# Nanobody substitutions at the surface of toxin CcdB

The target is CcdB, the toxin of a bacterial toxin–antitoxin pair, here from Pseudomonadota. The site spans several strands, neighbouring loops and one helical residue, and offers both nonpolar and acidic side chains.

Target sequence: MARYDFYRNADGNGYLLDVQSDLLEGLNTRVVIPLMPPQIAPVPGRRLNPTFAIDGKDHVMVTQFISAFTASELSDAEGNLSKHHDDIVAALDMLFQGF

Starting nanobody: QVQLVESGGGLVQAGGSLRLSCAASGRTSSPLMMGWYRQAPGKQRELVAAILFDGTLFYGDFVKGRFTISRGNAKNTVYLQMNSLSVEDTAVYYCAAMYYGRSEKDPGGRSFTLYWGQGTQVTVSS

All structures and effects on binding here are computed, with an interface score standing in for experiment. Numbering runs sequentially along each chain, without an antibody scheme. Each trial is compared with the parent sequence, the best design up to that point.

## F112E

Binder Phe112, in CDR3, lies against target Leu16, Pro34 and Phe69, and its backbone hydrogen-bonds to target Asn9. What happens if it becomes glutamate?

The variant is far inferior by the score and is dropped. It has no reliable modelled placement, but the likely problem is a charged group facing a nonpolar patch that cannot replace the water around it.

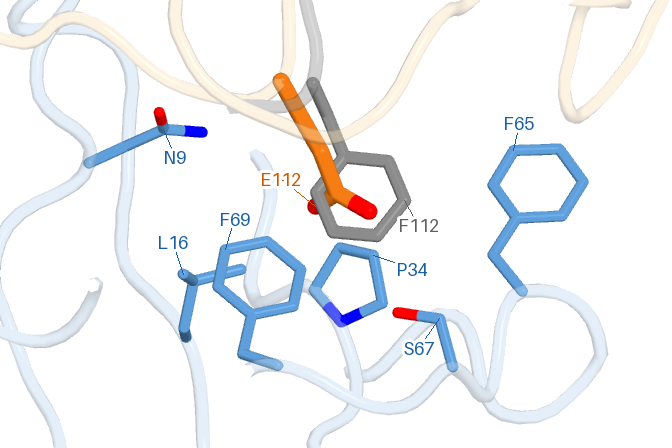
F112E is shown with the old side chain in gray, the new one in orange, and target residues including Leu16, Pro34 and Phe69 in blue. Throughout, dashed lines are the polar contacts of just the one model drawn; some don't hold up in repeat predictions, and the text doesn't count them.

## F112T

How does uncharged threonine fare in place of binder Phe112, against target Leu16, Pro34 and Phe69?

It is predicted to weaken binding greatly, so Phe112 stays. The new contacts are uncertain, but charge alone cannot explain both results at this position. A short, branched side chain probably cannot cover the surface that the ring spans.

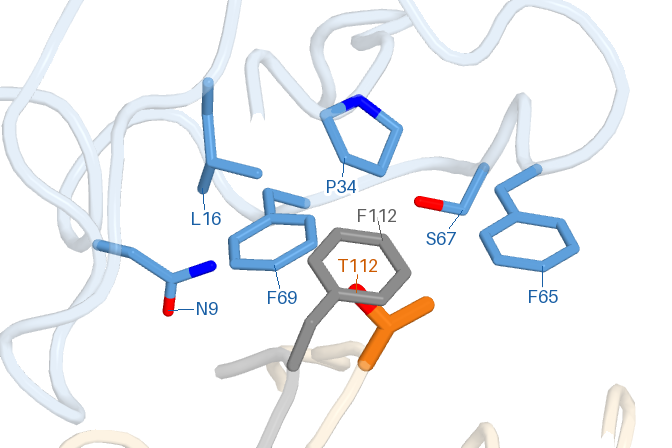
F112T is shown near target Asn9, Leu16, Pro34 and Phe69.

## T113D

Binder Thr113, in CDR3, touches target Asp11 and hydrogen-bonds to it. What does aspartate do here?

The substitution is inferior by the score and is set aside, with no dependable structure. Aspartate normally cannot donate a side-chain hydrogen bond as threonine does, and its negative charge may repel target Asp11.

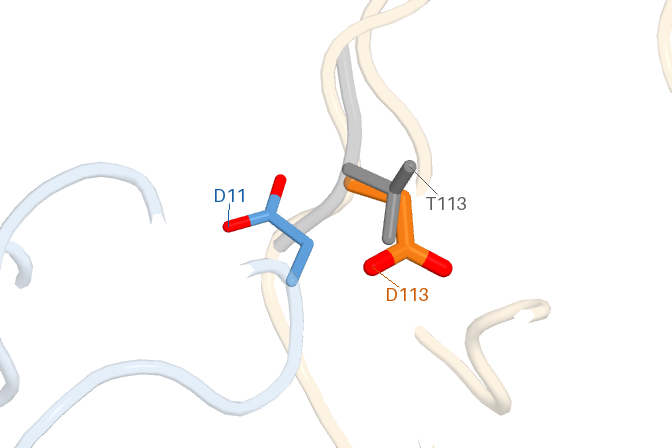
T113D is shown beside target Asp11.

## G108Y

Binder Gly108, in CDR3, only grazes target Glu73. What follows when it becomes tyrosine?

Predicted binding is about the same, and the parent sequence stands. Tyr108 merely brushes target Ser72 and Glu73, suggesting that a large ring adds little without a surface to settle against.

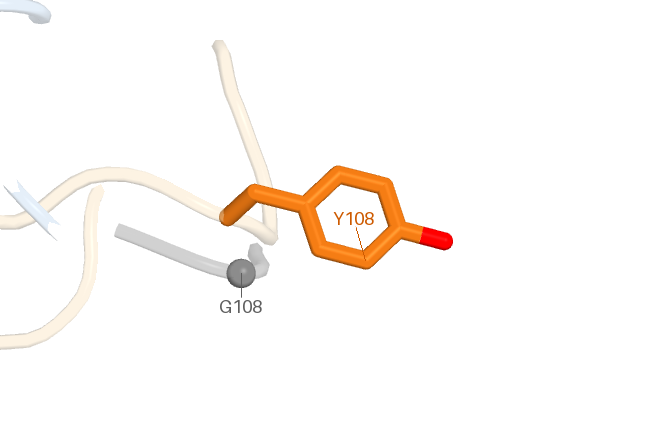
G108Y is shown with no target residue close enough to be drawn.

## Y100G

Binder Tyr100, in CDR3, rests on target Ser67 and Phe69 and hydrogen-bonds to the backbone of target Ala68. How does glycine compare?

It is predicted to weaken binding, and Tyr100 is retained. The variant's placement is unclear, but glycine has neither the ring nor the hydroxyl that suit this target strand. It may also make the binder loop more flexible.

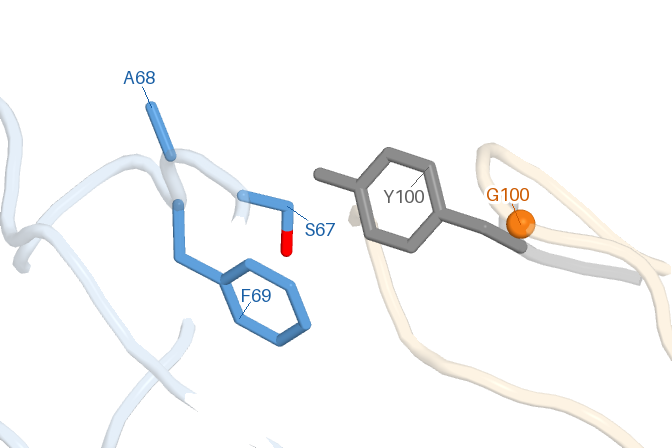
Y100G is shown with target Ser67, Ala68 and Phe69.

## L32F

In CDR1, binder Leu32 sits against target Phe65. Does phenylalanine make a difference?

The two designs are about level by the score, so leucine stays. Phe32 still meets target Phe65, while binder Met33 shifts from target Pro42 to Phe65. Binder Phe58 loses its packing with target Val43, as does binder Lys105 with target Asp11. The larger ring seems to rearrange contacts without net benefit.

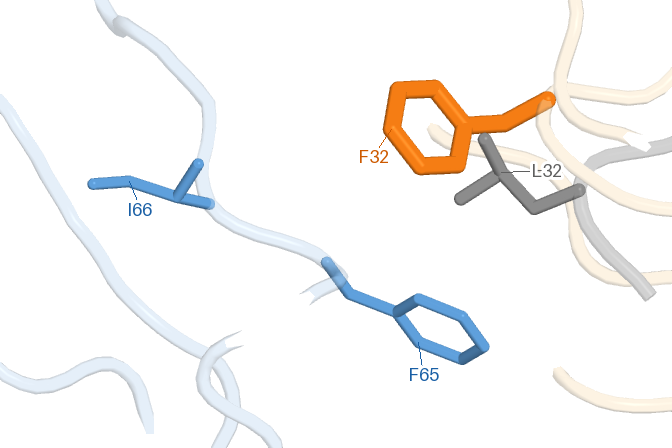
L32F is shown next to target Phe65 and Ile66.

## M33G

Binder Met33, also in CDR1, contacts target Pro42. What is the effect of glycine there?

The result is inferior to the parent sequence by the score and is discarded. No trustworthy arrangement emerges, though removing the side chain plausibly leaves a gap over the nonpolar ring of target Pro42.

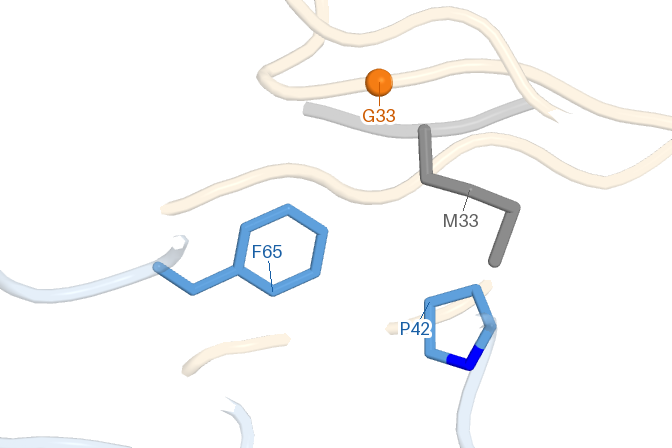
M33G is shown with target Pro42 and Phe65.

## F112S

What if serine replaces binder Phe112, whose ring covers target Leu16, Pro34 and Phe69?

Binding is predicted to weaken sharply, and the parent sequence is kept. Serine's contacts cannot be assigned with confidence. Glutamate, threonine and serine all carry a heavy cost, which points to their shared lack of a large hydrophobic surface.

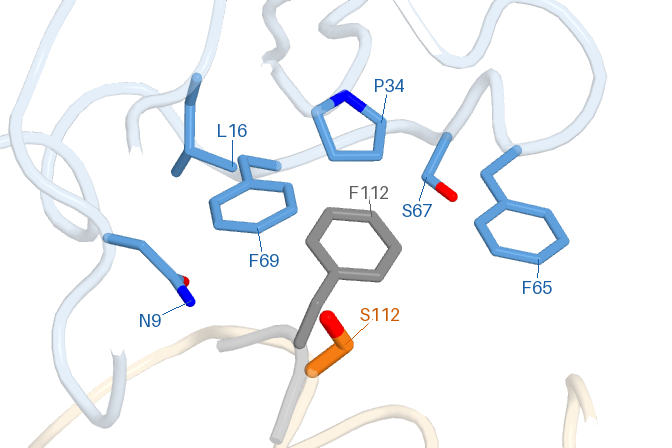
F112S is laid onto the earlier design's pose, near target Leu16, Pro34 and Phe69.

## L52R

Binder Leu52, in CDR2, leans on target Phe65. How does the design respond to arginine?

By the score it is inferior, so Leu52 remains. The geometry is unresolved, but a long, charged side chain is probably a poor match for the nonpolar surface around target Phe65.

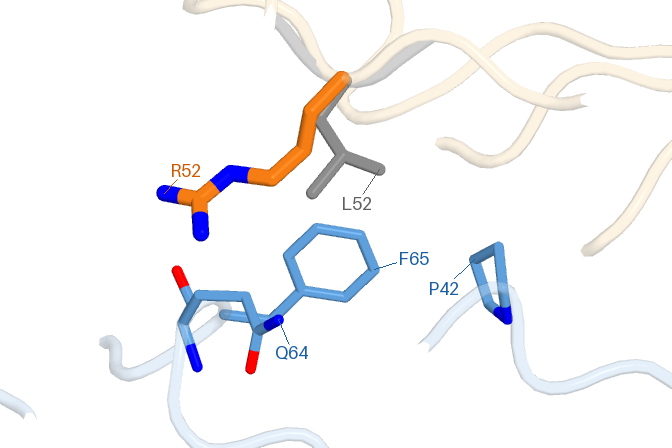
L52R is laid onto the earlier design's pose, with target Pro42, Gln64 and Phe65.

## L32W, D106F and G109P

Binder Leu32 contacts target Phe65. In CDR3, binder Asp106 has no lasting target contact and Gly109 just reaches target Glu73. What happens when they become tryptophan, phenylalanine and proline, respectively?

Together they are predicted to weaken binding, and none is kept. Tryptophan may be too bulky, or proline may restrict the loop, but without a reliable structure or separate trials the cause remains open.

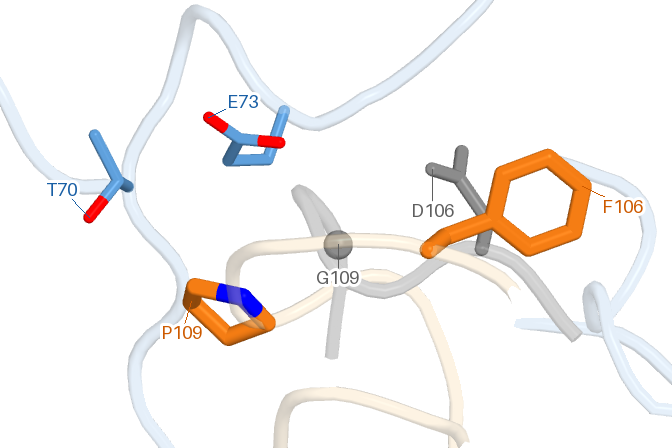
G109P and D106F are shown with target Thr70 and Glu73.

## M98D

Binder Met98, in CDR3, nestles against target Met36 and Phe65. What does aspartate bring?

The variant is far inferior by the score, and methionine stays. Its fit cannot be modelled with confidence. The substitution probably removes hydrophobic packing and also puts a charge where water has little access.

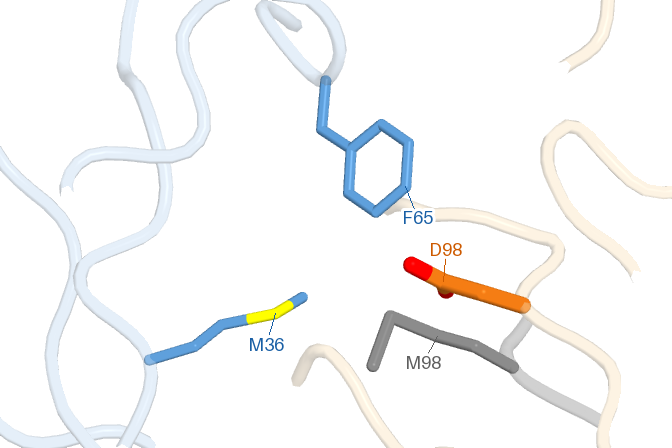
M98D is shown with target Met36 and Phe65.

## S103I and L114E

In CDR3, binder Ser103 hydrogen-bonds to target Asp11, and binder Leu114 lies against target Ile40. How do isoleucine at 103 and glutamate at 114 fare together?

The pair is predicted to weaken binding greatly and is dropped, its contacts uncertain. Glutamate beside nonpolar target Ile40 is a plausible cause, although isoleucine also removes a hydroxyl and this trial does not separate the two.

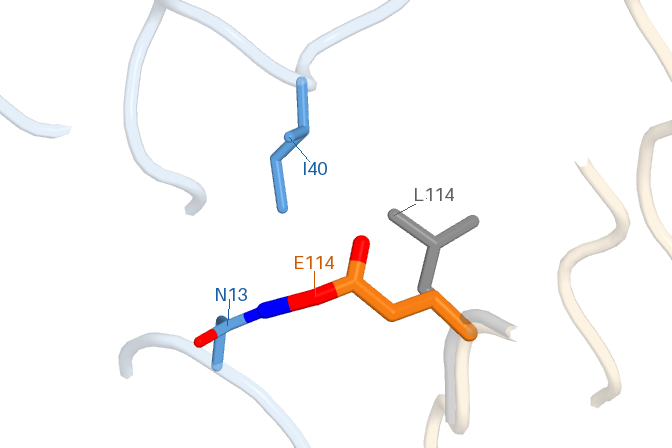
L114E is shown near target Asn13 and Ile40.

## F58N and S111A

Binder Phe58, in CDR2, covers target Pro42, Val43 and Pro44. Binder Ser111, in CDR3, touches and hydrogen-bonds to target Asp11. What comes of asparagine at 58 with alanine at 111?

The combination is inferior by the score, leaving the parent sequence in place. There is no clear binding arrangement to inspect. Losing an aromatic ring against two prolines may be costly, but alanine's share is unknown.

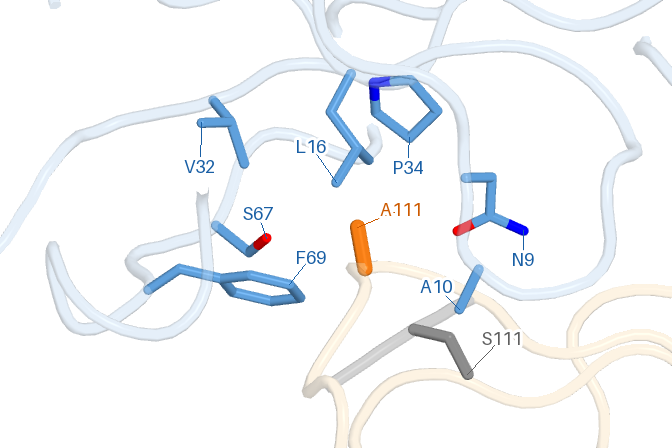
S111A is shown with target residues including Asn9, Ala10 and Phe69.

## L52F, Y100F and D106N

Binder Leu52 meets target Phe65, binder Tyr100 engages target Ser67, Ala68 and Phe69, and binder Asp106 has no regular partner. What if the first two become phenylalanine and the third asparagine?

This set is predicted to weaken binding and is not carried forward. Phe100 lacks the hydroxyl to bond with the target backbone, and Phe52 might crowd its neighbours. With the structure uncertain, no single substitution can be blamed.

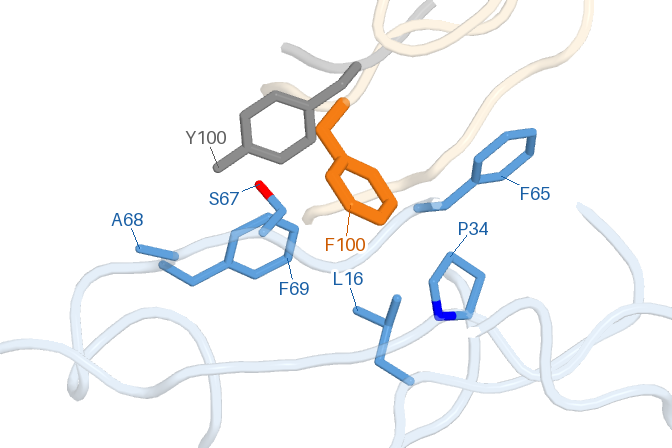
Y100F is shown with target residues including Ser67, Ala68 and Phe69.

## S103I, G109K and S111A

Binder Ser103 and Ser111 both hydrogen-bond to target Asp11, while binder Gly109 skims target Glu73. What results from isoleucine at 103, lysine at 109 and alanine at 111?

The variant is superior by the score and becomes the parent sequence. Ile103 lightly touches target Ala10, Lys109 rests against it, and Ala111 contacts target Ala10 and Asp11. Binder Arg110 gains a backbone hydrogen bond to target Glu73, while target Asp11 loses its packing with binder Lys105 and its hydrogen bond with binder Thr113.

A resettled loop may outweigh the lost bonds, though no one substitution can take the credit. Since S103I and S111A are tolerated here, suspicion for the earlier losses leans toward their partners, L114E and F58N.

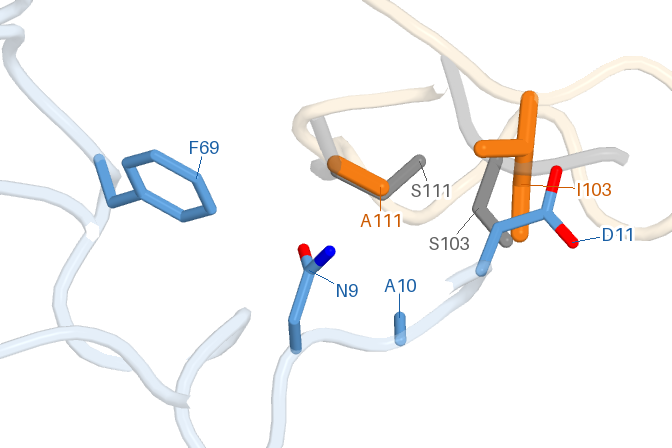
S111A and S103I are shown with target Asn9, Ala10, Asp11 and Phe69.

## M33F

In the current parent sequence, binder Met33 makes only glancing contact with target Phe65. What does phenylalanine do in its place?

It is predicted to strengthen binding and joins the parent sequence. Phe33 lies against both target Pro42 and Phe65. A broad, rigid ring probably fills this nonpolar space better than methionine, which also fits the loss seen with glycine.

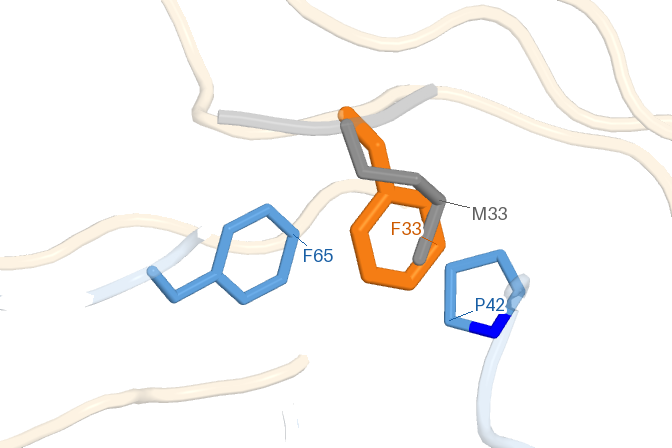
M33F is shown with target Pro42 and Phe65.

## R102P

Binder Arg102, in CDR3, scarcely reaches target Glu73. How does proline compare?

The score is essentially unchanged, and Arg102 stays. Pro102 makes no persistent target contact, so the arginine's marginal touch seems to contribute little.

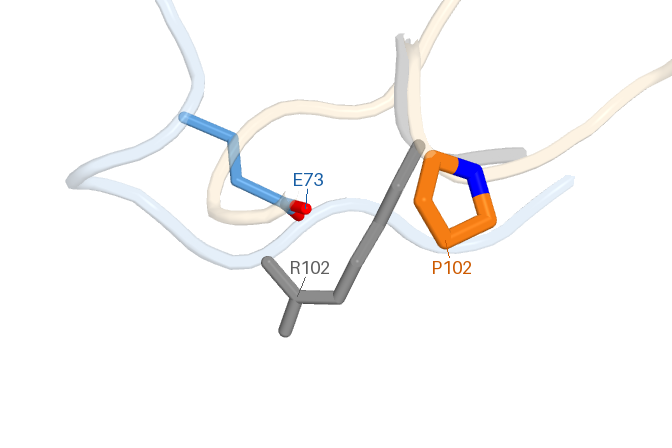
R102P is shown with target Glu73.

## R102L

What about leucine in place of binder Arg102, with its faint contact to target Glu73?

Predicted binding again holds about steady, and the parent sequence is retained. Leu102 finds no stable partner on the target. Three very different side chains perform alike, suggesting a tolerant position at the edge of the interface.

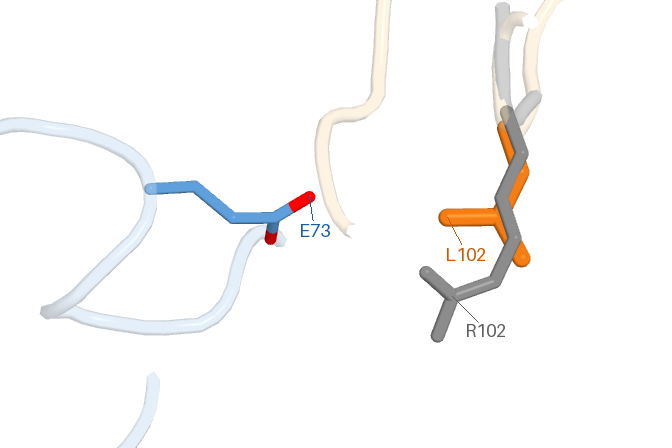
R102L is shown with target Glu73.

## I103S and R110H

Binder Ile103 now sits against target Ala10 and Asp11. Binder Arg110, in CDR3, contacts target Phe69 and Glu73, forming a salt bridge with the latter. What happens when 103 returns to serine and 110 becomes histidine?

The pair is superior by the score, and both are carried forward. Ser103 hydrogen-bonds to target Asp11, as do the backbones of binder Glu104 and Lys105. His110 gives up the salt bridge but still lies against target Phe69 and Glu73, hydrogen-bonding to Glu73 through both side chain and backbone. The fuller network around target Asp11 may explain the gain, but neither substitution is tested alone.

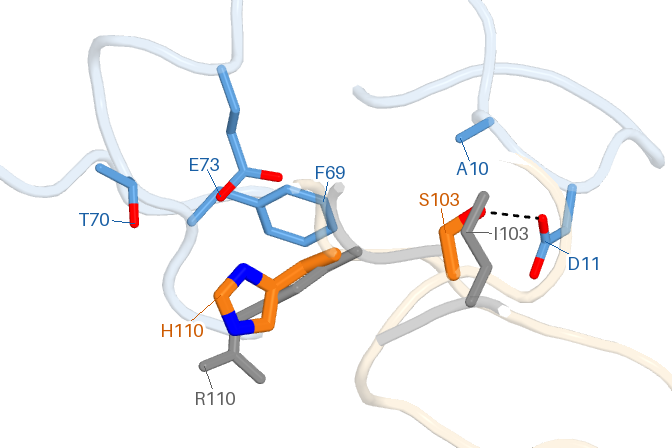
R110H and I103S are shown with target residues including Asp11, Phe69 and Glu73.

## The resulting design

The best design overall carries M33F, G109K, R110H and S111A. It is far superior to the starting nanobody by the score, and its interface is modelled with confidence.

Final sequence: QVQLVESGGGLVQAGGSLRLSCAASGRTSSPLFMGWYRQAPGKQRELVAAILFDGTLFYGDFVKGRFTISRGNAKNTVYLQMNSLSVEDTAVYYCAAMYYGRSEKDPGKHAFTLYWGQGTQVTVSS

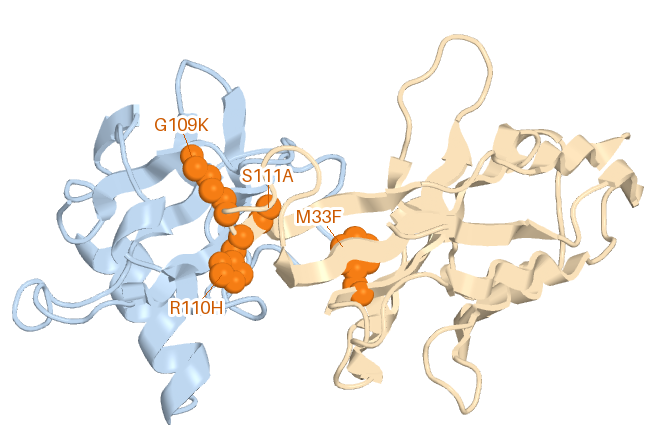
The whole final complex is shown with the target in pale blue, the binder in pale orange and the side chains that differ from the start as orange spheres.

## What does CcdB want from a binder?

The predictions favor hydrophobic coverage above all. Binder Phe112 supplies a large ring for target Leu16, Pro34 and Phe69, and binder Met98 supplies a nonpolar chain for target Met36 and Phe65. Around target Pro42 and Phe65, they favor aromatic Phe33 and aliphatic Leu52 on the binder. Binder Tyr100 offers both a ring and a hydrogen bond to the target backbone. Binder Leu114 on target Ile40, and binder Phe58 over target Pro42 to Pro44, also appear valuable, though that evidence comes from paired substitutions.

At the acidic residues, the favored design provides hydrogen bonds. Binder Ser103, Thr113 and the CDR3 backbone serve target Asp11, and binder His110 serves target Glu73. Binder Lys109, His110 and Ala111 are supported only as parts of combinations.

The predictions argue against charges facing the nonpolar patches, small replacements for the contacting rings, and an acidic side chain beside target Asp11. The single substitutions tried at binder positions 32, 102 and 108 make little predicted difference.